Interviewer: How does a small helical binder grip a surface where charged side chains, content in water, mingle with hydrophobic ones? That is the problem on this L-dopachrome isomerase from Zetaproteobacteria.

The target sequence is: MPYLHIHTNVKIENHPDFLARCSHLAAVALEKPESYVMVELSDNCSMVFAGSDLPLVFVELKSIGISPADTSHVSNKFSKMIHKLLGVDMSRIYIEFESPERDMFGWKGGTF

The starting binder, a 72-residue miniprotein, is: MSERERRLRDLMEDFYRALKVYRERGAALAQQYLEDVSDDEEFIRFFKEATASAGGDVDEIAALFEEWLREQ

Computed backbone of the complex, before any changes:
Amino acid sequence: MPYLHIHTNVKIENHPDFLARCSHLAAVALEKPESYVMVELSDNCSMVFAGSDLPLVFVELKSIGISPADTSHVSNKFSKMIHKLLGVDMSRIYIEFESPERDMFGWKGGTF
Amino acid sequence: MSERERRLRDLMEDFYRALKVYRERGAALAQQYLEDVSDDEEFIRFFKEATASAGGDVDEIAALFEEWLREQ
């Protein structure tokens, strides 16, 4: 159900470890079973923000039913983890949240 | 809301989420969650010590947290 796509210009050396940490954090922060969490990583990308290629991260997070009360908390926890693991300045970490409509989110040959 | 009230609310939220992870997944994943998301090193140390000694007793850990929080 939750889907995360992390984009960064940082080169991440241990992909399995980073993906596992993202998956676990998403499950805990969203209060969803980790069995429903999907994480995609695009690292070492060519990226600029504010005219600079200093380290940066853009995250897309899709989760049915996520609300503004949840997004502030999730943003805080993900930004802290990303800052700790990758050394990216908090001001260069952006997260876009989306709550798909259930009928627009397919799974197992049907919709939710 | 004051800075102290905000800090206490954040500690409580982090604690009870980590405690749920402890109950469902064990001490290692609960400790890793806090290490990844908390800036409070004394709190992380407290949680590691409490979860190492409690033998799975979630109520004991919660009681220890309440005592620890009063000492803050």
């Amino acid at each position: 159900m939750p889907y995360l796509h992390i984009h960064t210009n940082v080169k991440i050396e241990n992909h399995p470890d980073f993906l596992a940490r993202c998956s676990h954090l998403a499950a805990v922060a969203l209060e969803k079973p980790e069995s429903y969490v999907m994480v995609e990583l695009s690292d070492n990308c060519s990226m600029v923000f504010a005219g600079s290629d200093l380290p940066l991260v853009f995250v897309e997070l899709k989760s049915i039913g996520i609300s503004p009360a949840d997004t502030s908390h999730v943003s805080n926890k993900f930004s802290k983890m990303i800052h700790k693991l990758l050394g990216v300045d908090m001001s260069r970490i952006y997260i876009e949240f989306e709550s798909p409509e259930r009928d627009m989110f397919g799974w197992k040959g049907g919709t939710f | 809301m004051s800075e102290r009230e905000r800090r206490l609310r954040d500690l409580m939220e982090d604690f009870y989420r980590a405690l749920k992870v402890y109950r469902e997944r064990g001490a290692a994943l609960a400790q890793q969650y806090l290490e990844d998301v908390s800036d409070d090193e004394e709190f992380i140390r407290f949680f590691k010590e409490a979860t190492a000694s409690a033998g799975g007793d979630v109520d004991e850990i919660a009681a220890l947290f309440e005592e620890w929080l009063r000492e803050q």

Designer: It has to repay the cost of displacing that water, and it starts without a reliably predicted pose. Every structure and binding effect here comes from computation, not measurement.

Interviewer: Is the binder predicted to bind better with Arg25→Asn, in its first helix?

Designer: No, about the same. A long cation becomes a short neutral amide, but neither version settles on the target. The parent sequence, meaning the best so far, stays.

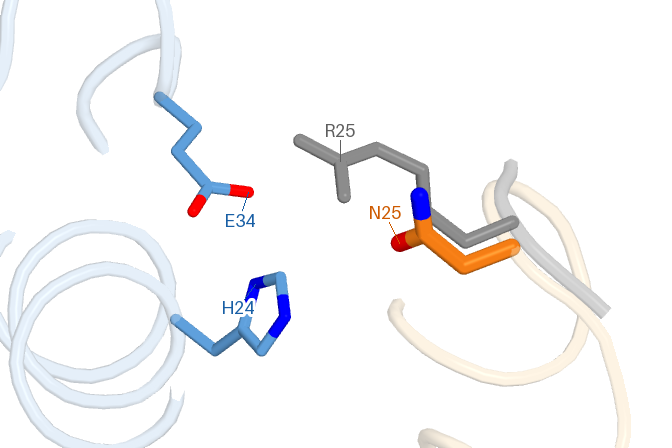
Arg25→Asn near target His24 and Glu34, with the old side chain gray, the new one orange and target residues blue. The close-ups each come from a single predicted structure, whose polar contacts are dashed; the text counts only contacts that most of the models share.

Interviewer: Does Val21→Ile, in the same helix, improve the modelled fit?

Designer: No, predicted binding worsens. Isoleucine adds a carbon to a branched side chain, but without a dependable pose I can't identify a clash.

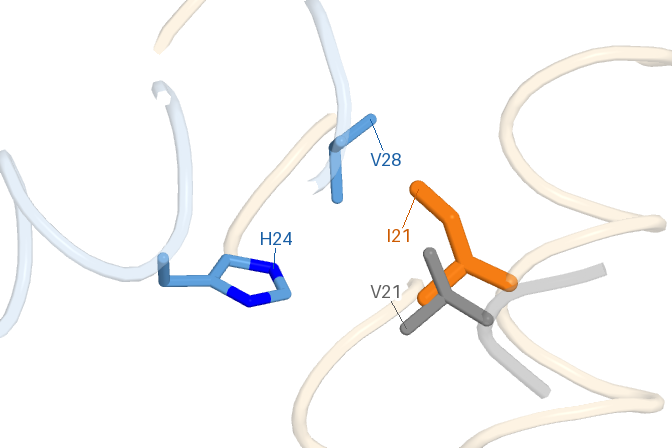
Val21→Ile beside target His24 and Val28.

Interviewer: I need a binder at least as good as the parent sequence. Does Gln32→Pro clear that bar?

Designer: No, it is predicted to fall short. Placement remains uncertain. Proline lacks a backbone NH, so it may disrupt the binder's second helix.

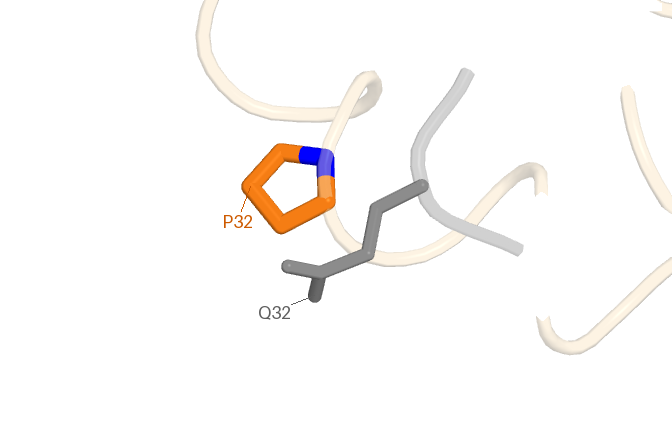
Gln32→Pro, with the old binder overlaid on the new pose and no target residue close enough to draw.

Interviewer: Is binding expected to be better with Val37→Ile?

Designer: No, about the same. This modest enlargement in the second helix leaves the docking unresolved, and valine stays.

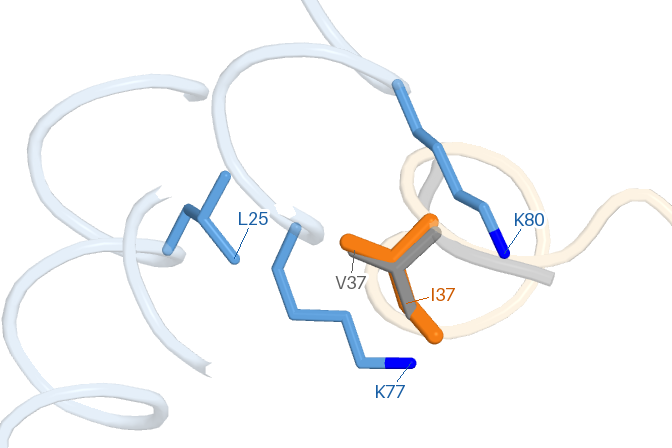
Val37→Ile with target Leu25, Lys77 and Lys80.

Interviewer: Does Leu29→Trp make the surfaces more complementary?

Designer: No, computed binding worsens. The broad indole may be hard to accommodate on the second helix, though there are no trustworthy contacts to check.

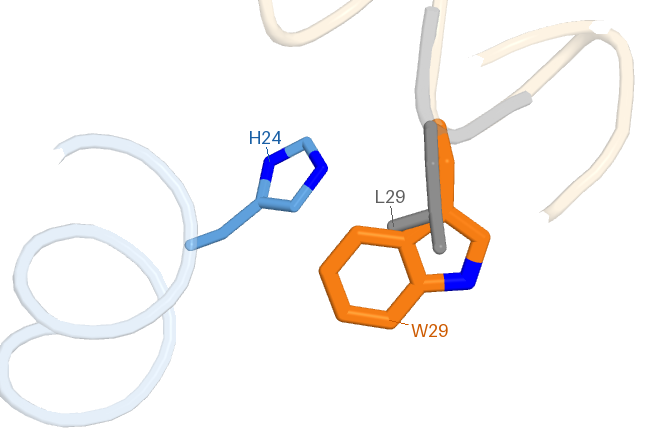
Leu29→Trp beside target His24.

Interviewer: Does Ser38→Thr, in the loop after that helix, at least match the parent sequence?

Designer: No, it falls short in the prediction. It keeps the hydroxyl and adds a methyl branch; with both poses uncertain, the loss is unexplained.

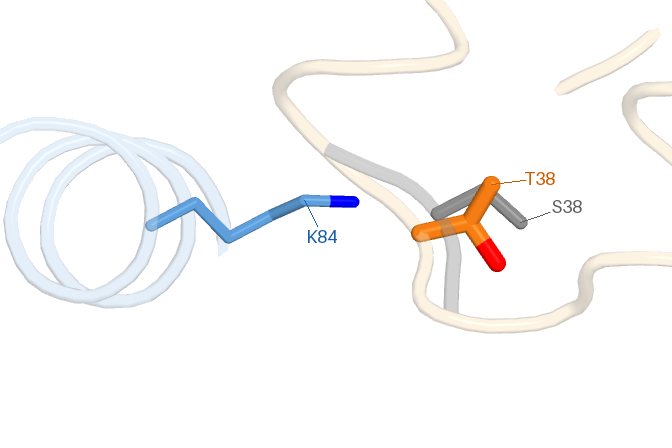
Ser38→Thr near target Lys84.

Interviewer: Does the binder do better with Asp36→Leu?

Designer: No, it is predicted to bind worse. Trading a carboxylate on the second helix for hydrocarbon brings no settled pose.

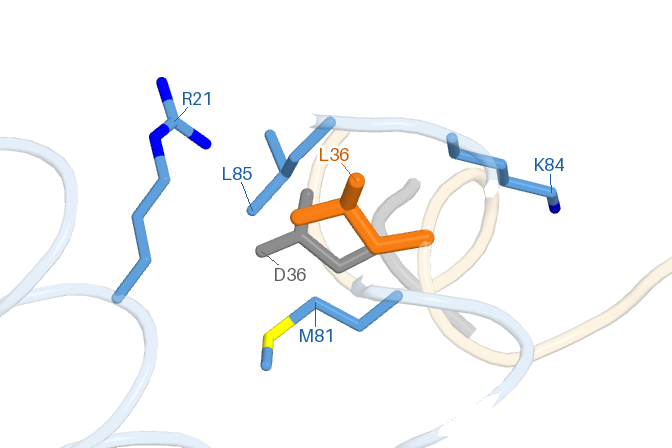
Asp36→Leu with target Arg21, Met81, Lys84 and Leu85.

Interviewer: Does Gln31→Asn improve the fit?

Designer: No, predicted binding is essentially unchanged. This second-helix amide gets shorter, the docking stays ambiguous, and glutamine is kept.

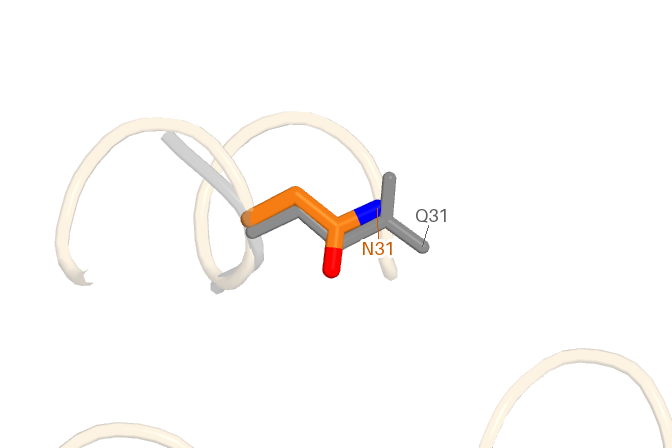
Gln31→Asn, with no target residue near enough to show.

Interviewer: Is Asp36→Trp at least as good as the parent sequence?

Designer: No, its computed binding is worse, again without a reliable pose. Both hydrophobic replacements lose, so the acid may matter here. The starting binder is still the parent sequence.

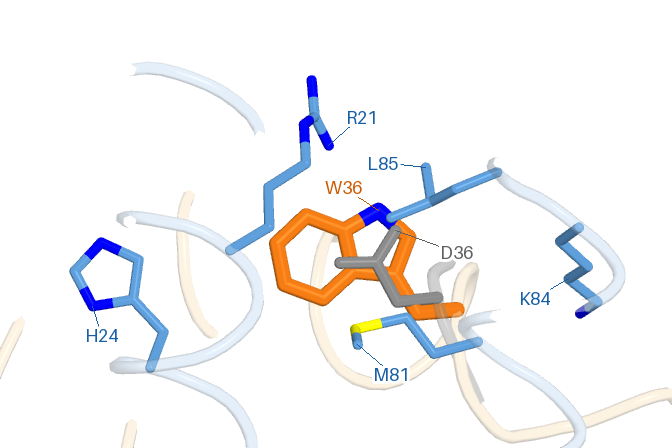
Asp36→Trp with target Arg21, His24, Met81, Lys84 and Leu85.

Interviewer: Does the binder bind better with Glu13→Phe, in the first helix?

Designer: Yes, far better in the prediction. The binder now takes a defined pose, with Phe13 against target His73 and Lys77. An aromatic face suits both a histidine ring and a lysine's hydrocarbon stem, so it plausibly supplies an anchor that glutamate could not. This mutant becomes the parent sequence.

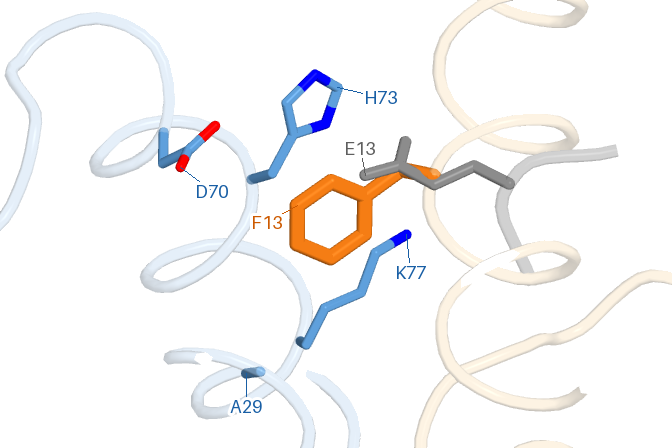
Glu13→Phe with target Ala29, Asp70, His73 and Lys77.

Interviewer: Do Leu11→Tyr and Ser38→Gln together improve complementarity?

Designer: Yes, predicted binding improves, and both carry forward. Position 11, in the first helix, has no consistent target contact either way. Loop residue 38 keeps its backbone hydrogen bond to target Lys84. Elsewhere, binder Asp39 gains a salt bridge to target Lys80, while binder Arg17 loses one to target Asp70. The loop may sit more favorably, but I can't credit either change alone.

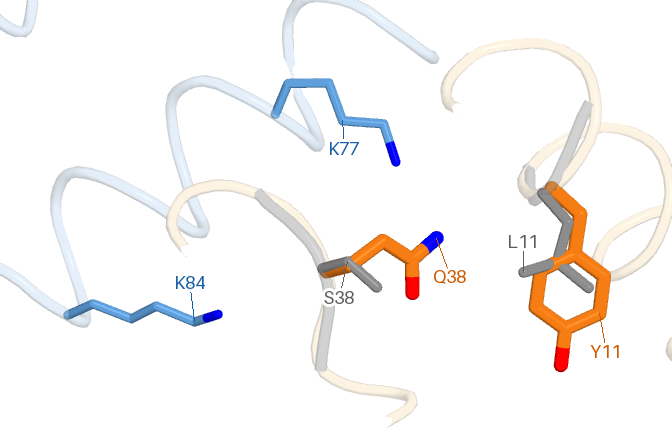
Leu11→Tyr and Ser38→Gln with target Lys77 and Lys84.

Interviewer: Does Arg9→Asp meet the standard of that parent sequence?

Designer: Yes, and it is predicted to surpass it, so it is kept. On the first helix, arginine only grazes target His73, whereas aspartate hydrogen-bonds to it. The short acceptor probably suits the histidine better, and a negative charge may also help in a lysine-rich neighborhood.

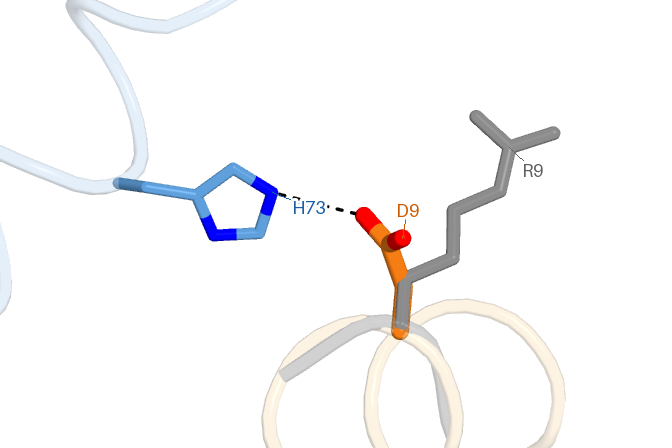
Arg9→Asp beside target His73.

Interviewer: Is binding better with Val21→Ala?

Designer: Yes, the model favors it, and it joins the parent sequence. Alanine rests on target Val28 as valine did, and new packing appears around it: binder Lys20 on target Glu31, binder Leu29 on target Val28, and binder Tyr33 on target Ala29. I infer that a smaller residue lets the helices settle closer, which also fits isoleucine's earlier loss.

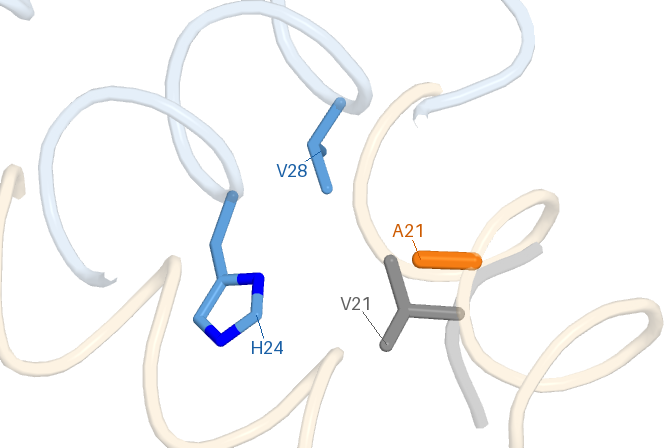
Val21→Ala with target His24 and Val28.

Interviewer: Does Asp14→Glu, in the first helix, improve the fit?

Designer: No, predicted binding worsens sharply, so aspartate stays. Both acids pack against target Lys77 and form a salt bridge with it. Binder Lys20 even gains a bridge to target Glu31. But binder Tyr33 loses its packing on target Ala29, and binder Asp39 its bridge to target Lys80. Perhaps the extra methylene shifts the binder, preserving the local pair at the expense of distant ones.

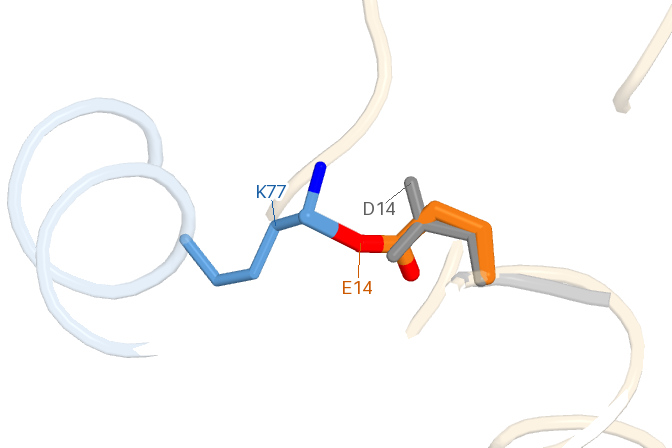
Asp14→Glu beside target Lys77.

Interviewer: Does Phe13→Val hold up against the parent sequence?

Designer: No, it is predicted to fall far short and is dropped. Valine touches target His73 but no longer Lys77. Binder Asp14 and Arg17 now hydrogen-bond to His73, and binder Asp9 stops doing so. Arg17 also packs there and leaves target Val28, while binder Lys20 leaves target Glu31. Being hydrophobic seems insufficient: the ring's breadth probably holds this arrangement together.

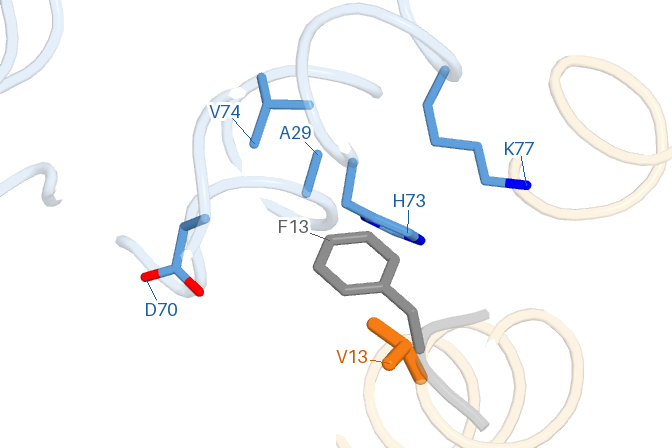
Phe13→Val with target Ala29, Asp70, His73, Val74 and Lys77.

Interviewer: Does the binder bind better with Lys20→Arg and Glu35→Leu together?

Designer: No, computed binding is about the same, so neither is kept. In the first helix, Arg20 retains lysine's packing on target Glu31 and adds a salt bridge. In the second, residue 35 hydrogen-bonds to target Lys84 through its backbone either way. An exposed bridge may gain little over hydration, or the changes may offset each other.

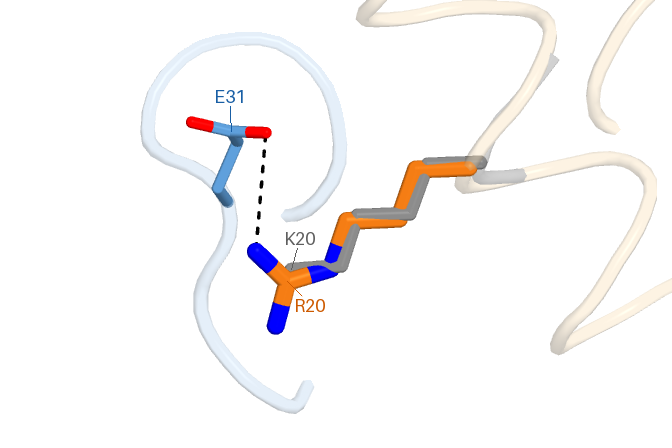
Lys20→Arg beside target Glu31.

Interviewer: Does Leu29→Tyr improve complementarity?

Designer: No, predicted binding becomes much worse, and leucine stays. Leu29 packs against target His24 and Val28; with tyrosine, the binder has no dependable pose. Since tryptophan also lost here, the space probably suits a flexible aliphatic side chain better than a rigid ring.

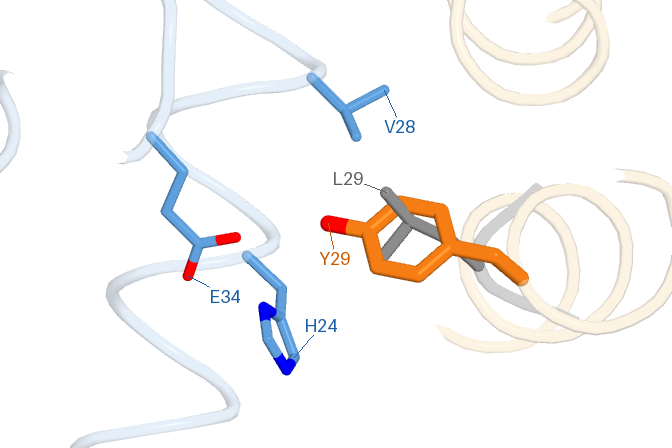
Leu29→Tyr, overlaid on the parent sequence's pose, with target His24, Val28 and Glu34.

Interviewer: Does Asp10→Lys at least equal the parent sequence?

Designer: No, it falls far below in the prediction. Asp10, on the first helix, forms a salt bridge with target Lys77. Reversing its charge likely turns attraction into repulsion, and the pose becomes uncertain.

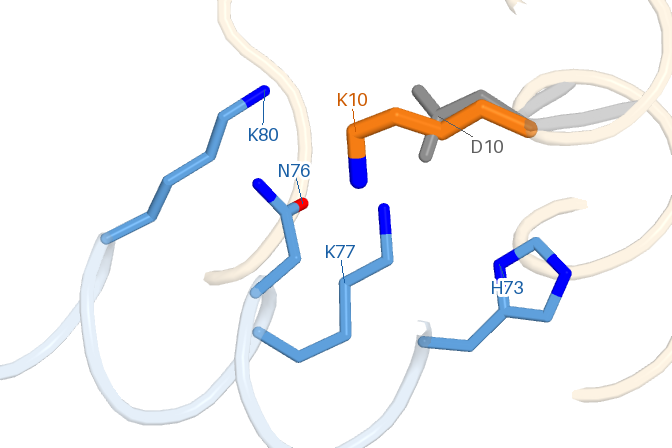
Asp10→Lys, overlaid on the parent sequence's pose, with target His73, Asn76, Lys77 and Lys80.

Interviewer: Which design comes out best overall?

Designer: The one carrying Arg9→Asp, Leu11→Tyr, Glu13→Phe, Val21→Ala and Ser38→Gln. It has a confidently modelled interface and is predicted to bind far better than the start.

Its sequence is: MSERERRLDDYMFDFYRALKAYRERGAALAQQYLEDVQDDEEFIRFFKEATASAGGDVDEIAALFEEWLREQ

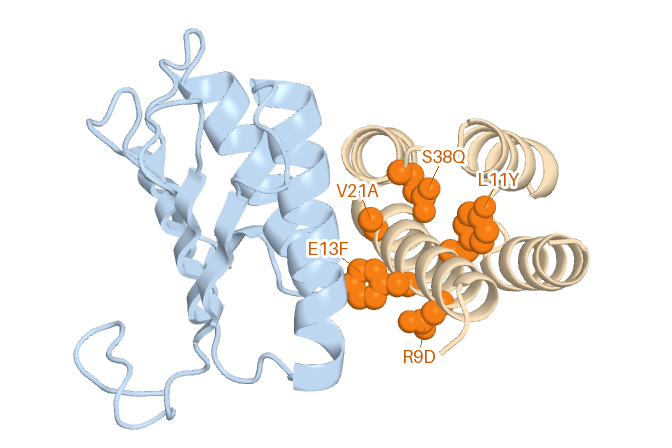
The final complex, with the target pale blue, the binder pale orange and side chains that differ from the start as orange spheres.

Interviewer: So what does this target want from a binder?

Designer: The predictions favor an aromatic ring at binder position 13, against target His73 and Lys77, surrounded by short acids: Asp9 for His73, and Asp10 and Asp14 for Lys77. Over the target's Leu25, Val28 and Ala29 patch, they favor a small residue at binder position 21 and leucine at 29, with binder Tyr33 and Val37 completing the packing.

Other charges pair up in the final model. Binder Asp36 meets target Arg21, and binder Asp39 meets target Lys80 and Lys84. Binder Arg17 bridges target Glu31 and Asp70, while binder Arg25 meets target Glu34. The backbone at binder positions 35 and 38 also holds target Lys84.

In the binder, the predictions argue against a positive charge at 10, valine at 13, a longer acid at 14 and a large ring at 29. More tentatively, since those mutants lack reliable poses, they disfavor extra bulk at 21, proline at 32, hydrophobic residues at 36 and threonine at 38.